The binder, a nanobody, covered a surface of the Clostridium perfringens phage transglycosylase made of helices and the neighbouring strands and loops. All structures and effects on binding described here were computed by structure prediction, and none was measured in a laboratory.

Target sequence: MKVNCDECKKDFEMEVKVEKINTDVERTYFICPNCSKEYTSVLTNERIRNEQTLMRKYVKEFENTDSIGRKLLLSKKIKNLSEKIAKDIAWLKEKNNY

Starting nanobody: EVQLVESGGGLVQPGGSLTLSCAASGSGVNFFYDAWYRQAPGKKRELVAGIIGRIVEIYMDSVKGRFTISRDNAKNSVYLQMNSLRAEDTAVYYCTALQYLFDTPLFLYYWGQGTLVTVSS

Numbering is sequential along each chain and follows no antibody scheme. Each candidate carried replacements in the nanobody and was compared with its parent, the best design up to that point. The parent changed only where stated.

## Candidate 1

Replacing phenylalanine 107 with glycine left predicted affinity far lower. In the parent, this CDR3 ring lay against the target's helical Gln52, Met55, Arg56 and Val59. Without it the binder could not be placed reliably, suggesting that the ring was an anchor.

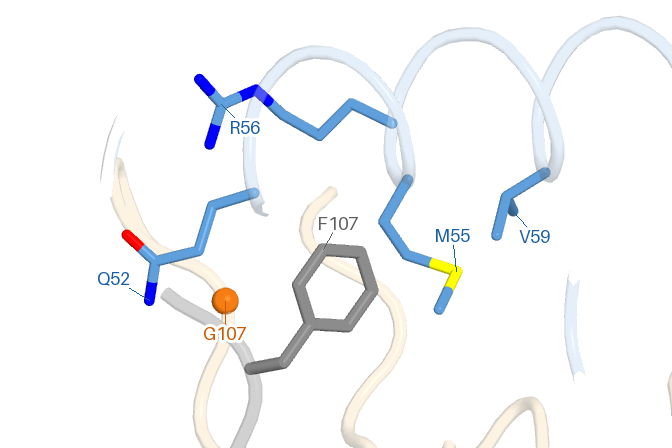
Phenylalanine 107 (gray) to glycine (orange), with target Gln52, Met55, Arg56 and Val59 (blue). Only one of the repeated predictions is pictured each time, with dashes for its possible hydrogen bonds; the discussion ignores those that don't recur across predictions.

## Candidate 2

Carrying proline 105 to glycine in CDR3, the modelled complex appeared more stable than the parent's. The backbone hydrogen bond to target Arg56 survived, and binder Tyr109 gained contact with target Ile85 and Ile89. A more flexible backbone may have let the loop settle. This became the parent.

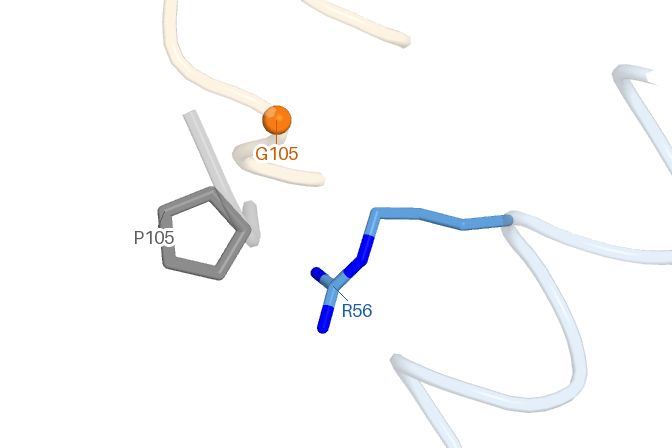
Proline 105 to glycine, with target Arg56.

## Candidate 3

For binding the target, phenylalanine 32 to glutamine was predicted to be far inferior to the parent. The CDR1 ring had nestled among target Val59, Phe62, Glu63 and Ile78. A polar amide presumably suited this largely hydrophobic patch poorly, and no dependable binding mode emerged.

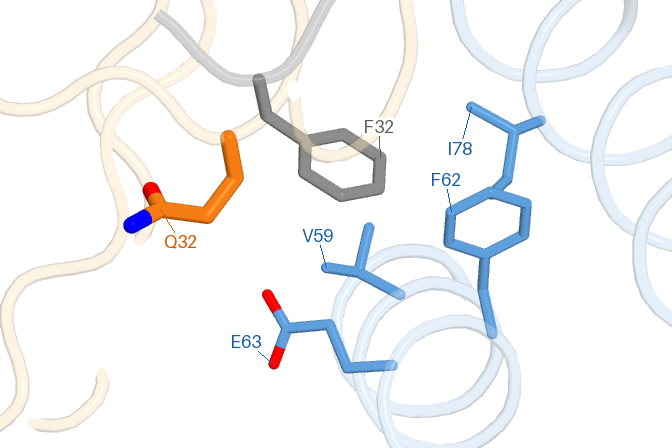
Phenylalanine 32 to glutamine, with target Val59, Phe62, Glu63 and Ile78.

## Candidate 4

Tyrosine 33 to serine with glutamine 99 to tyrosine left computed affinity much lower. In CDR1, Tyr33 had rested on target Lys79 and Ser82, while Gln99 in CDR3 had met target Met1. Neither new residue held a consistent contact, so either could have caused the loss.

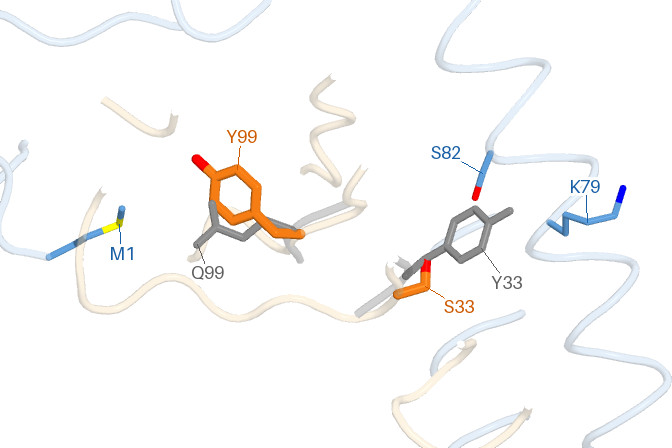
Tyrosine 33 to serine and glutamine 99 to tyrosine, with target Met1, Lys79 and Ser82.

## Candidate 5

With glycine 53 to isoleucine, the modelled complex appeared far less stable than the parent's. This CDR2 glycine had only grazed target Phe62, yet the binder's placement became uncertain. There was probably no room for a branched side chain, or the loop needed glycine's flexibility.

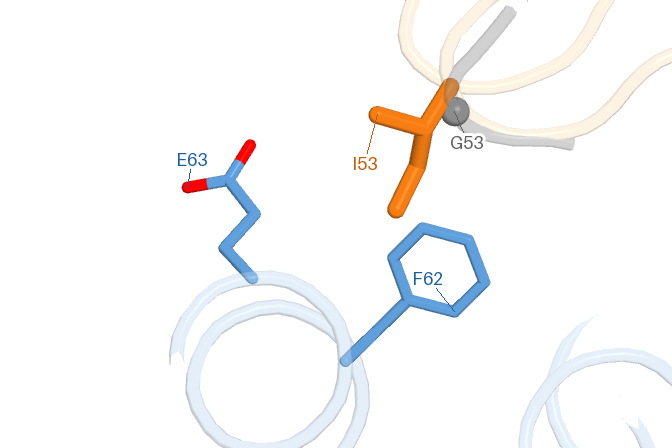
Glycine 53 to isoleucine, overlaid on the parent's pose, with target Phe62 and Glu63.

## Candidate 6

Tyrosine 109 to histidine made the binder far inferior to the parent in predicted binding. The CDR3 tyrosine had leaned on target Ile85 and Ile89, which a smaller, more polar ring would presumably cover less well. No convincing pose remained.

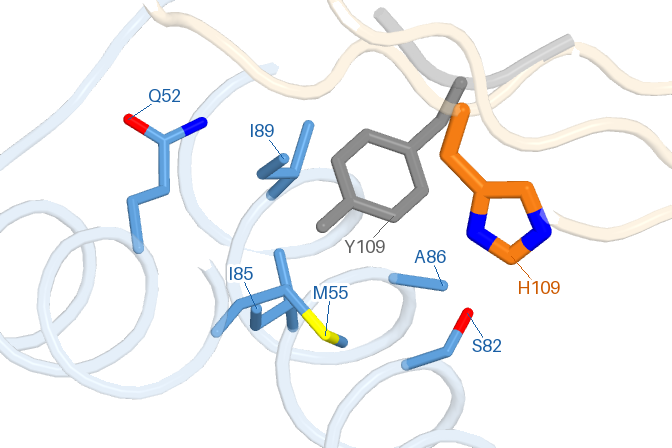
Tyrosine 109 to histidine, overlaid on the parent's pose, near target Ile85, Ala86 and Ile89.

## Candidate 7

Isoleucine 52 to glycine with phenylalanine 107 to threonine left expected affinity far lower. Binder Ile52, in CDR2, had contacted target Phe62 and Ser75, and binder Phe107 had covered target Met55, Arg56 and Val59. With both hydrophobic supports gone, the pose was unreliable, although their shares could not be separated.

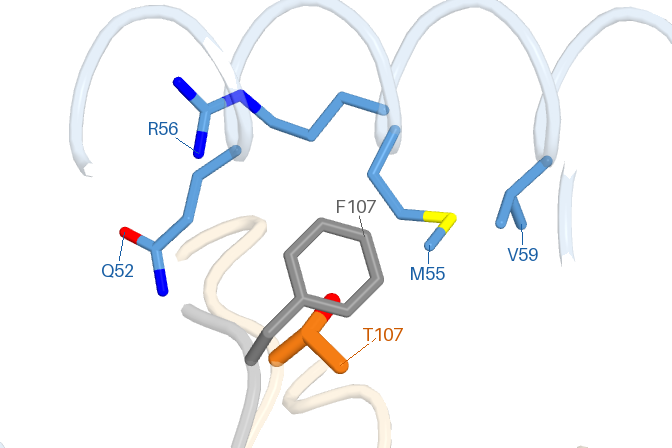
Phenylalanine 107 to threonine, overlaid on the parent's pose, with target Met55, Arg56 and Val59.

## Candidate 8

Carrying glycine 28 to threonine and glycine 53 to serine, the computed complex appeared much less stable than the parent's. Binder Gly28, in CDR1, had no lasting contact, and Gly53 merely brushed target Phe62. Contacts did not explain why the pose became uncertain; loop shape may have mattered.

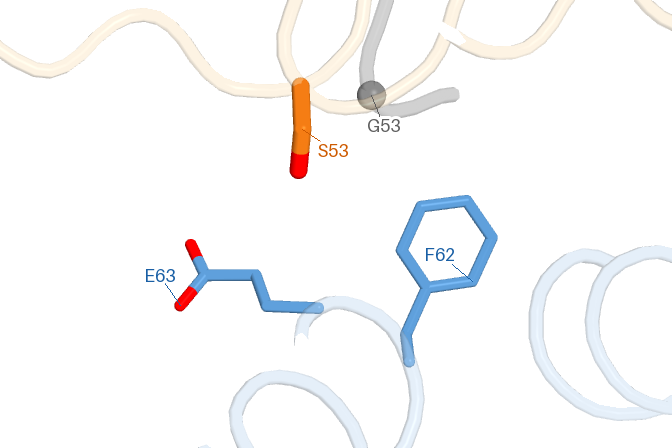
Glycine 53 to serine, with target Phe62 and Glu63.

## Candidate 9

In predicted binding, valine 56 to isoleucine put the binder about on par with the parent. Both CDR2 side chains touched target Phe62, Lys71, Leu72 and Ser75, so the extra carbon apparently added little. Valine stayed.

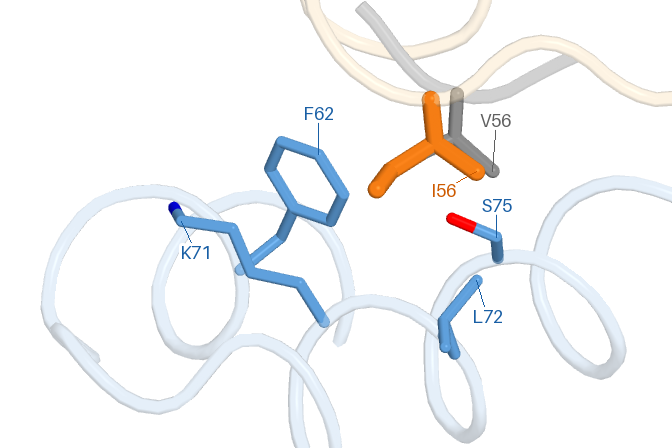
Valine 56 to isoleucine, with target Phe62, Lys71, Leu72 and Ser75.

## Candidate 10

Serine 27 to tryptophan with tyrosine 100 to aspartate left predicted affinity higher. In CDR1, serine had scarcely reached target Lys2, whereas tryptophan spread over the target's hydrophobic Met1, Val3, Met14 and Phe30. In CDR3, aspartate formed a salt bridge with target Arg56, where tyrosine had only packed. Either or both could have helped.

Elsewhere, the backbone bond to target Arg56 moved from binder Gly105 to Phe102, and binder Tyr109 left target Ile85 and Ile89. Binder Glu1 gained a backbone bond to target Asp6. Both replacements entered the new parent.

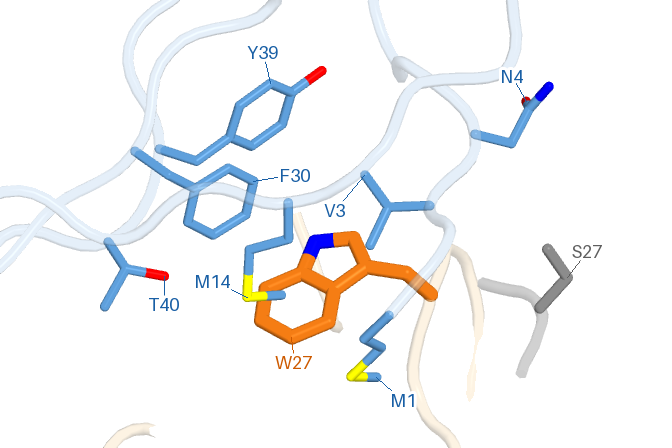
Serine 27 to tryptophan, the old binder overlaid on the new pose, with target Met1, Val3, Met14 and Phe30.

## Candidate 11

With phenylalanine 107 to serine, the modelled complex appeared far less stable than the parent's. Phenylalanine had covered target Met55, Arg56 and Val59, with a backbone hydrogen bond to Gln52. Small, polar serine presumably could not fill that space, and no reliable pose was found.

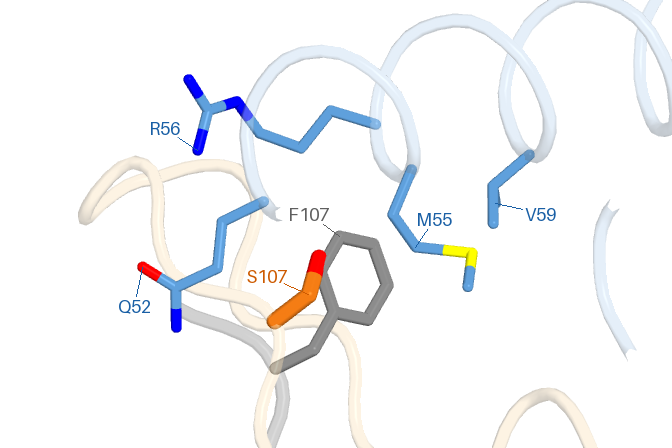
Phenylalanine 107 to serine, with target Gln52, Met55, Arg56 and Val59.

## Candidate 12

Tryptophan 27 to methionine with phenylalanine 32 to leucine made predicted binding far inferior to the parent's. Methionine kept target Val3 and Phe30 but traded Met1 and Met14 for Asn4 and Tyr39. Leucine kept target Val59 and lost Phe62, Glu63 and Ile78. At least one position seemed to need a broad ring.

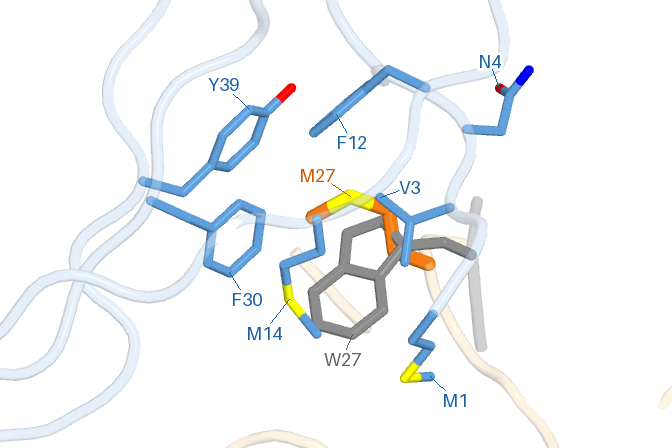
Tryptophan 27 to methionine, with target Val3, Asn4, Phe30 and Tyr39.

## Candidate 13

Phenylalanine 102 to leucine left computed affinity higher. This CDR3 position made the same backbone hydrogen bond to target Arg56 before and after, so the contacts did not explain the gain. The candidate became the parent.

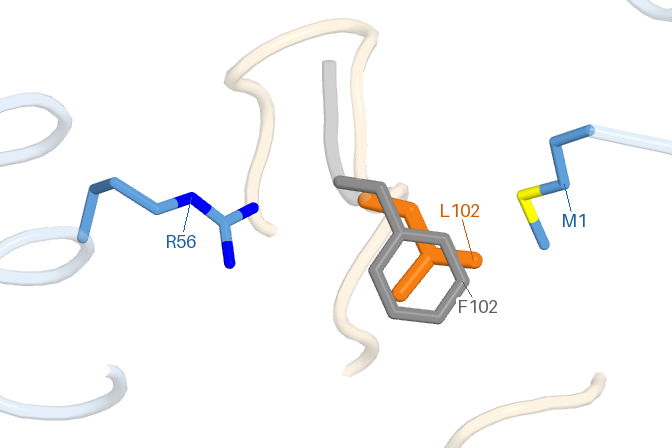
Phenylalanine 102 to leucine, with target Met1 and Arg56.

## Candidate 14

Carrying tyrosine 33 to leucine and leucine 101 to asparagine, the modelled complex appeared about as stable as the parent's. Binder Leu33 kept target Lys79 but not Ser82, and Asn101 in CDR3 gave up target Met1 and Met14. Binder Trp27 left target Met14 and lost a backbone bond to Asp6, but it and binder Asp103 picked up target Met1, perhaps compensating. Neither replacement was kept.

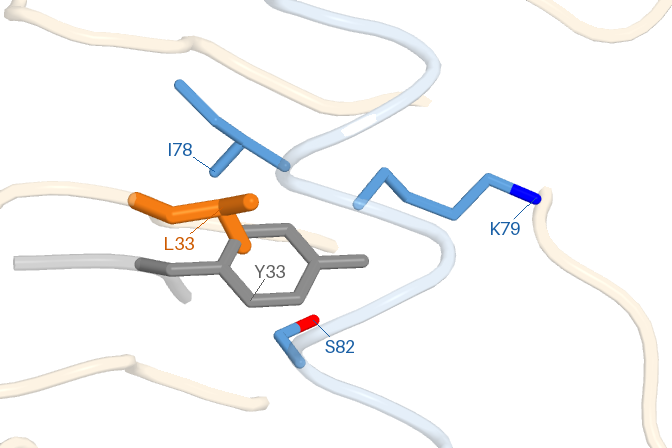
Tyrosine 33 to leucine, with target Ile78, Lys79 and Ser82.

## Candidate 15

Returning tryptophan 27 to serine made the binder inferior to the parent in expected binding. The ring had lain against target Val3, Asp6, Met14, Phe30 and Tyr39, while serine only skimmed Lys2. Backbone bonds to target Asp6 and Arg56 also disappeared. This single replacement indicated that tryptophan contributed in its own right.

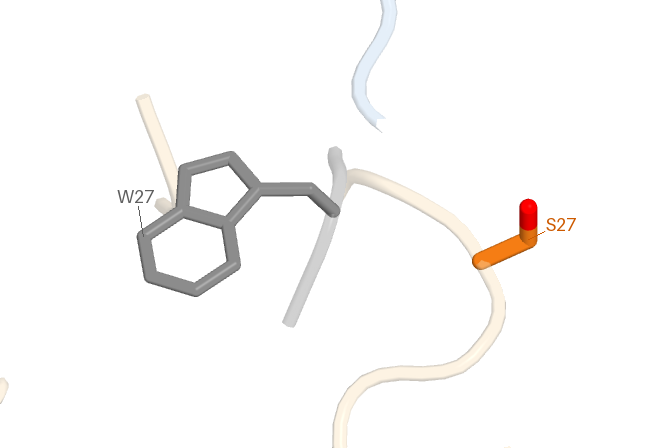
Tryptophan 27 to serine, the old binder overlaid on the new pose, with no target residue near enough to draw.

## Candidate 16

Phenylalanine 107 to leucine left predicted affinity lower. Leucine held target Met55 and Arg56 but lost Val59 and the backbone bond to Gln52. The drop was milder than with glycine or serine, suggesting that a smaller hydrophobic group did part of the ring's work.

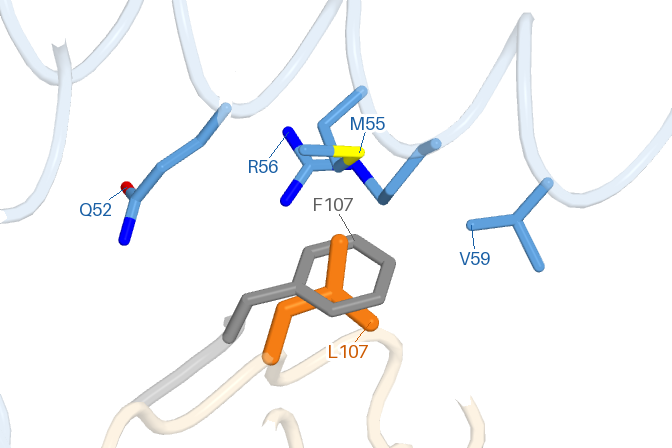
Phenylalanine 107 to leucine, with target Gln52, Met55, Arg56 and Val59.

## Candidate 17

With tryptophan 27 to serine and glycine 53 to serine, the computed complex appeared far less stable than the parent's. The tryptophan's contacts vanished again, while binder Ser53 pressed against target Phe62. The loss exceeded that of candidate 15, suggesting that even a small side chain at position 53 was costly.

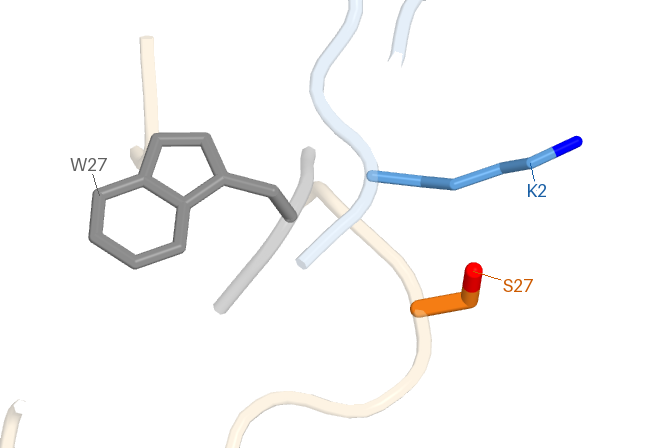
Tryptophan 27 to serine, the old binder overlaid on the new pose, with target Lys2.

## Candidate 18

Tryptophan 27 to serine with valine 56 to serine made modelled binding far inferior to the parent's. Binder Ser27 only grazed target Met1 and Lys2. Binder Ser56 kept target Phe62 and added a hydrogen bond to Ser75, yet the result was worse than candidate 15. That bond apparently could not replace valine's hydrophobic surface.

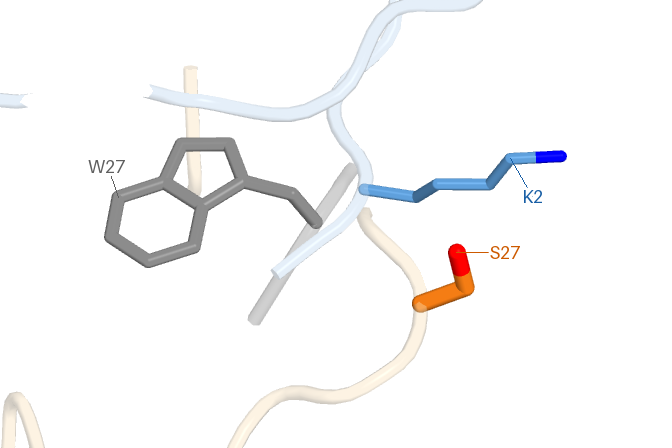
Tryptophan 27 to serine, the old binder overlaid on the new pose, beside target Lys2.

## Candidate 19

Tryptophan 27 to serine with leucine 108 to aspartate left expected affinity far lower. Binder Ser27 hardly reached target Met1. In CDR3, Leu108 had sat on the target's strand residues Thr40 and Val42, whereas aspartate only brushed Val42 and Ile89. A charge beside these nonpolar groups probably added to the cost of losing tryptophan.

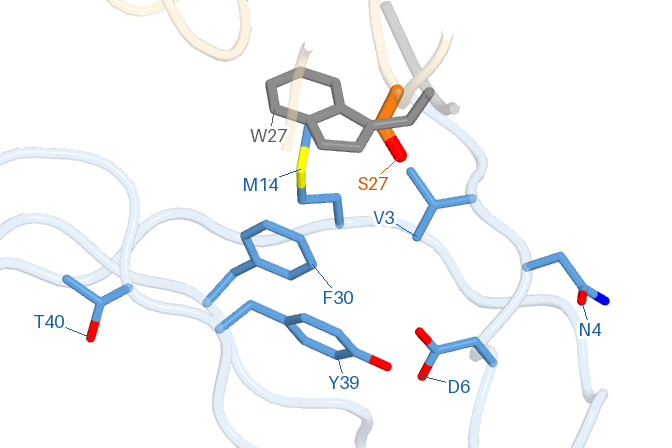
Tryptophan 27 to serine, with target Val3, Asp6, Met14, Phe30 and Tyr39.

## What the predictions favored

Candidate 13 ranked best overall, far above the start in predicted binding. It carried serine 27 to tryptophan, tyrosine 100 to aspartate, phenylalanine 102 to leucine and proline 105 to glycine.

Final sequence: EVQLVESGGGLVQPGGSLTLSCAASGWGVNFFYDAWYRQAPGKKRELVAGIIGRIVEIYMDSVKGRFTISRDNAKNSVYLQMNSLRAEDTAVYYCTALQDLLDTGLFLYYWGQGTLVTVSS

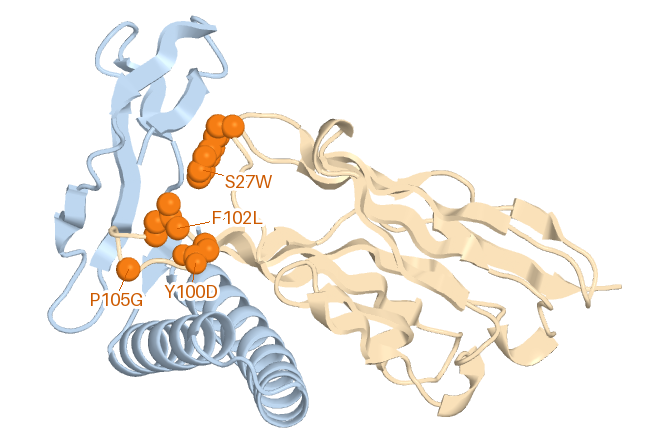
The final complex, with the target pale blue, the binder pale orange and side chains differing from the start as orange spheres.

The predictions favored aromatic anchors on the binder: Trp27 on the target patch around Val3, Met14, Phe30 and Tyr39, Phe32 among target Val59, Phe62 and Ile78, and Phe107 over target Met55, Arg56 and Val59. Around these, they favored valine or isoleucine at binder position 56, leucine at 102 and 108, tyrosine over histidine at 109, and glycine at 53 and 105. Binder Asp100 paired with target Arg56, Ile52 met target Phe62, and tyrosine or leucine at 33 covered target Lys79, though none of these positions was varied alone. The replacements to avoid were those that shrank an anchor, put polar groups against the hydrophobic patches, or added a side chain at binder position 53.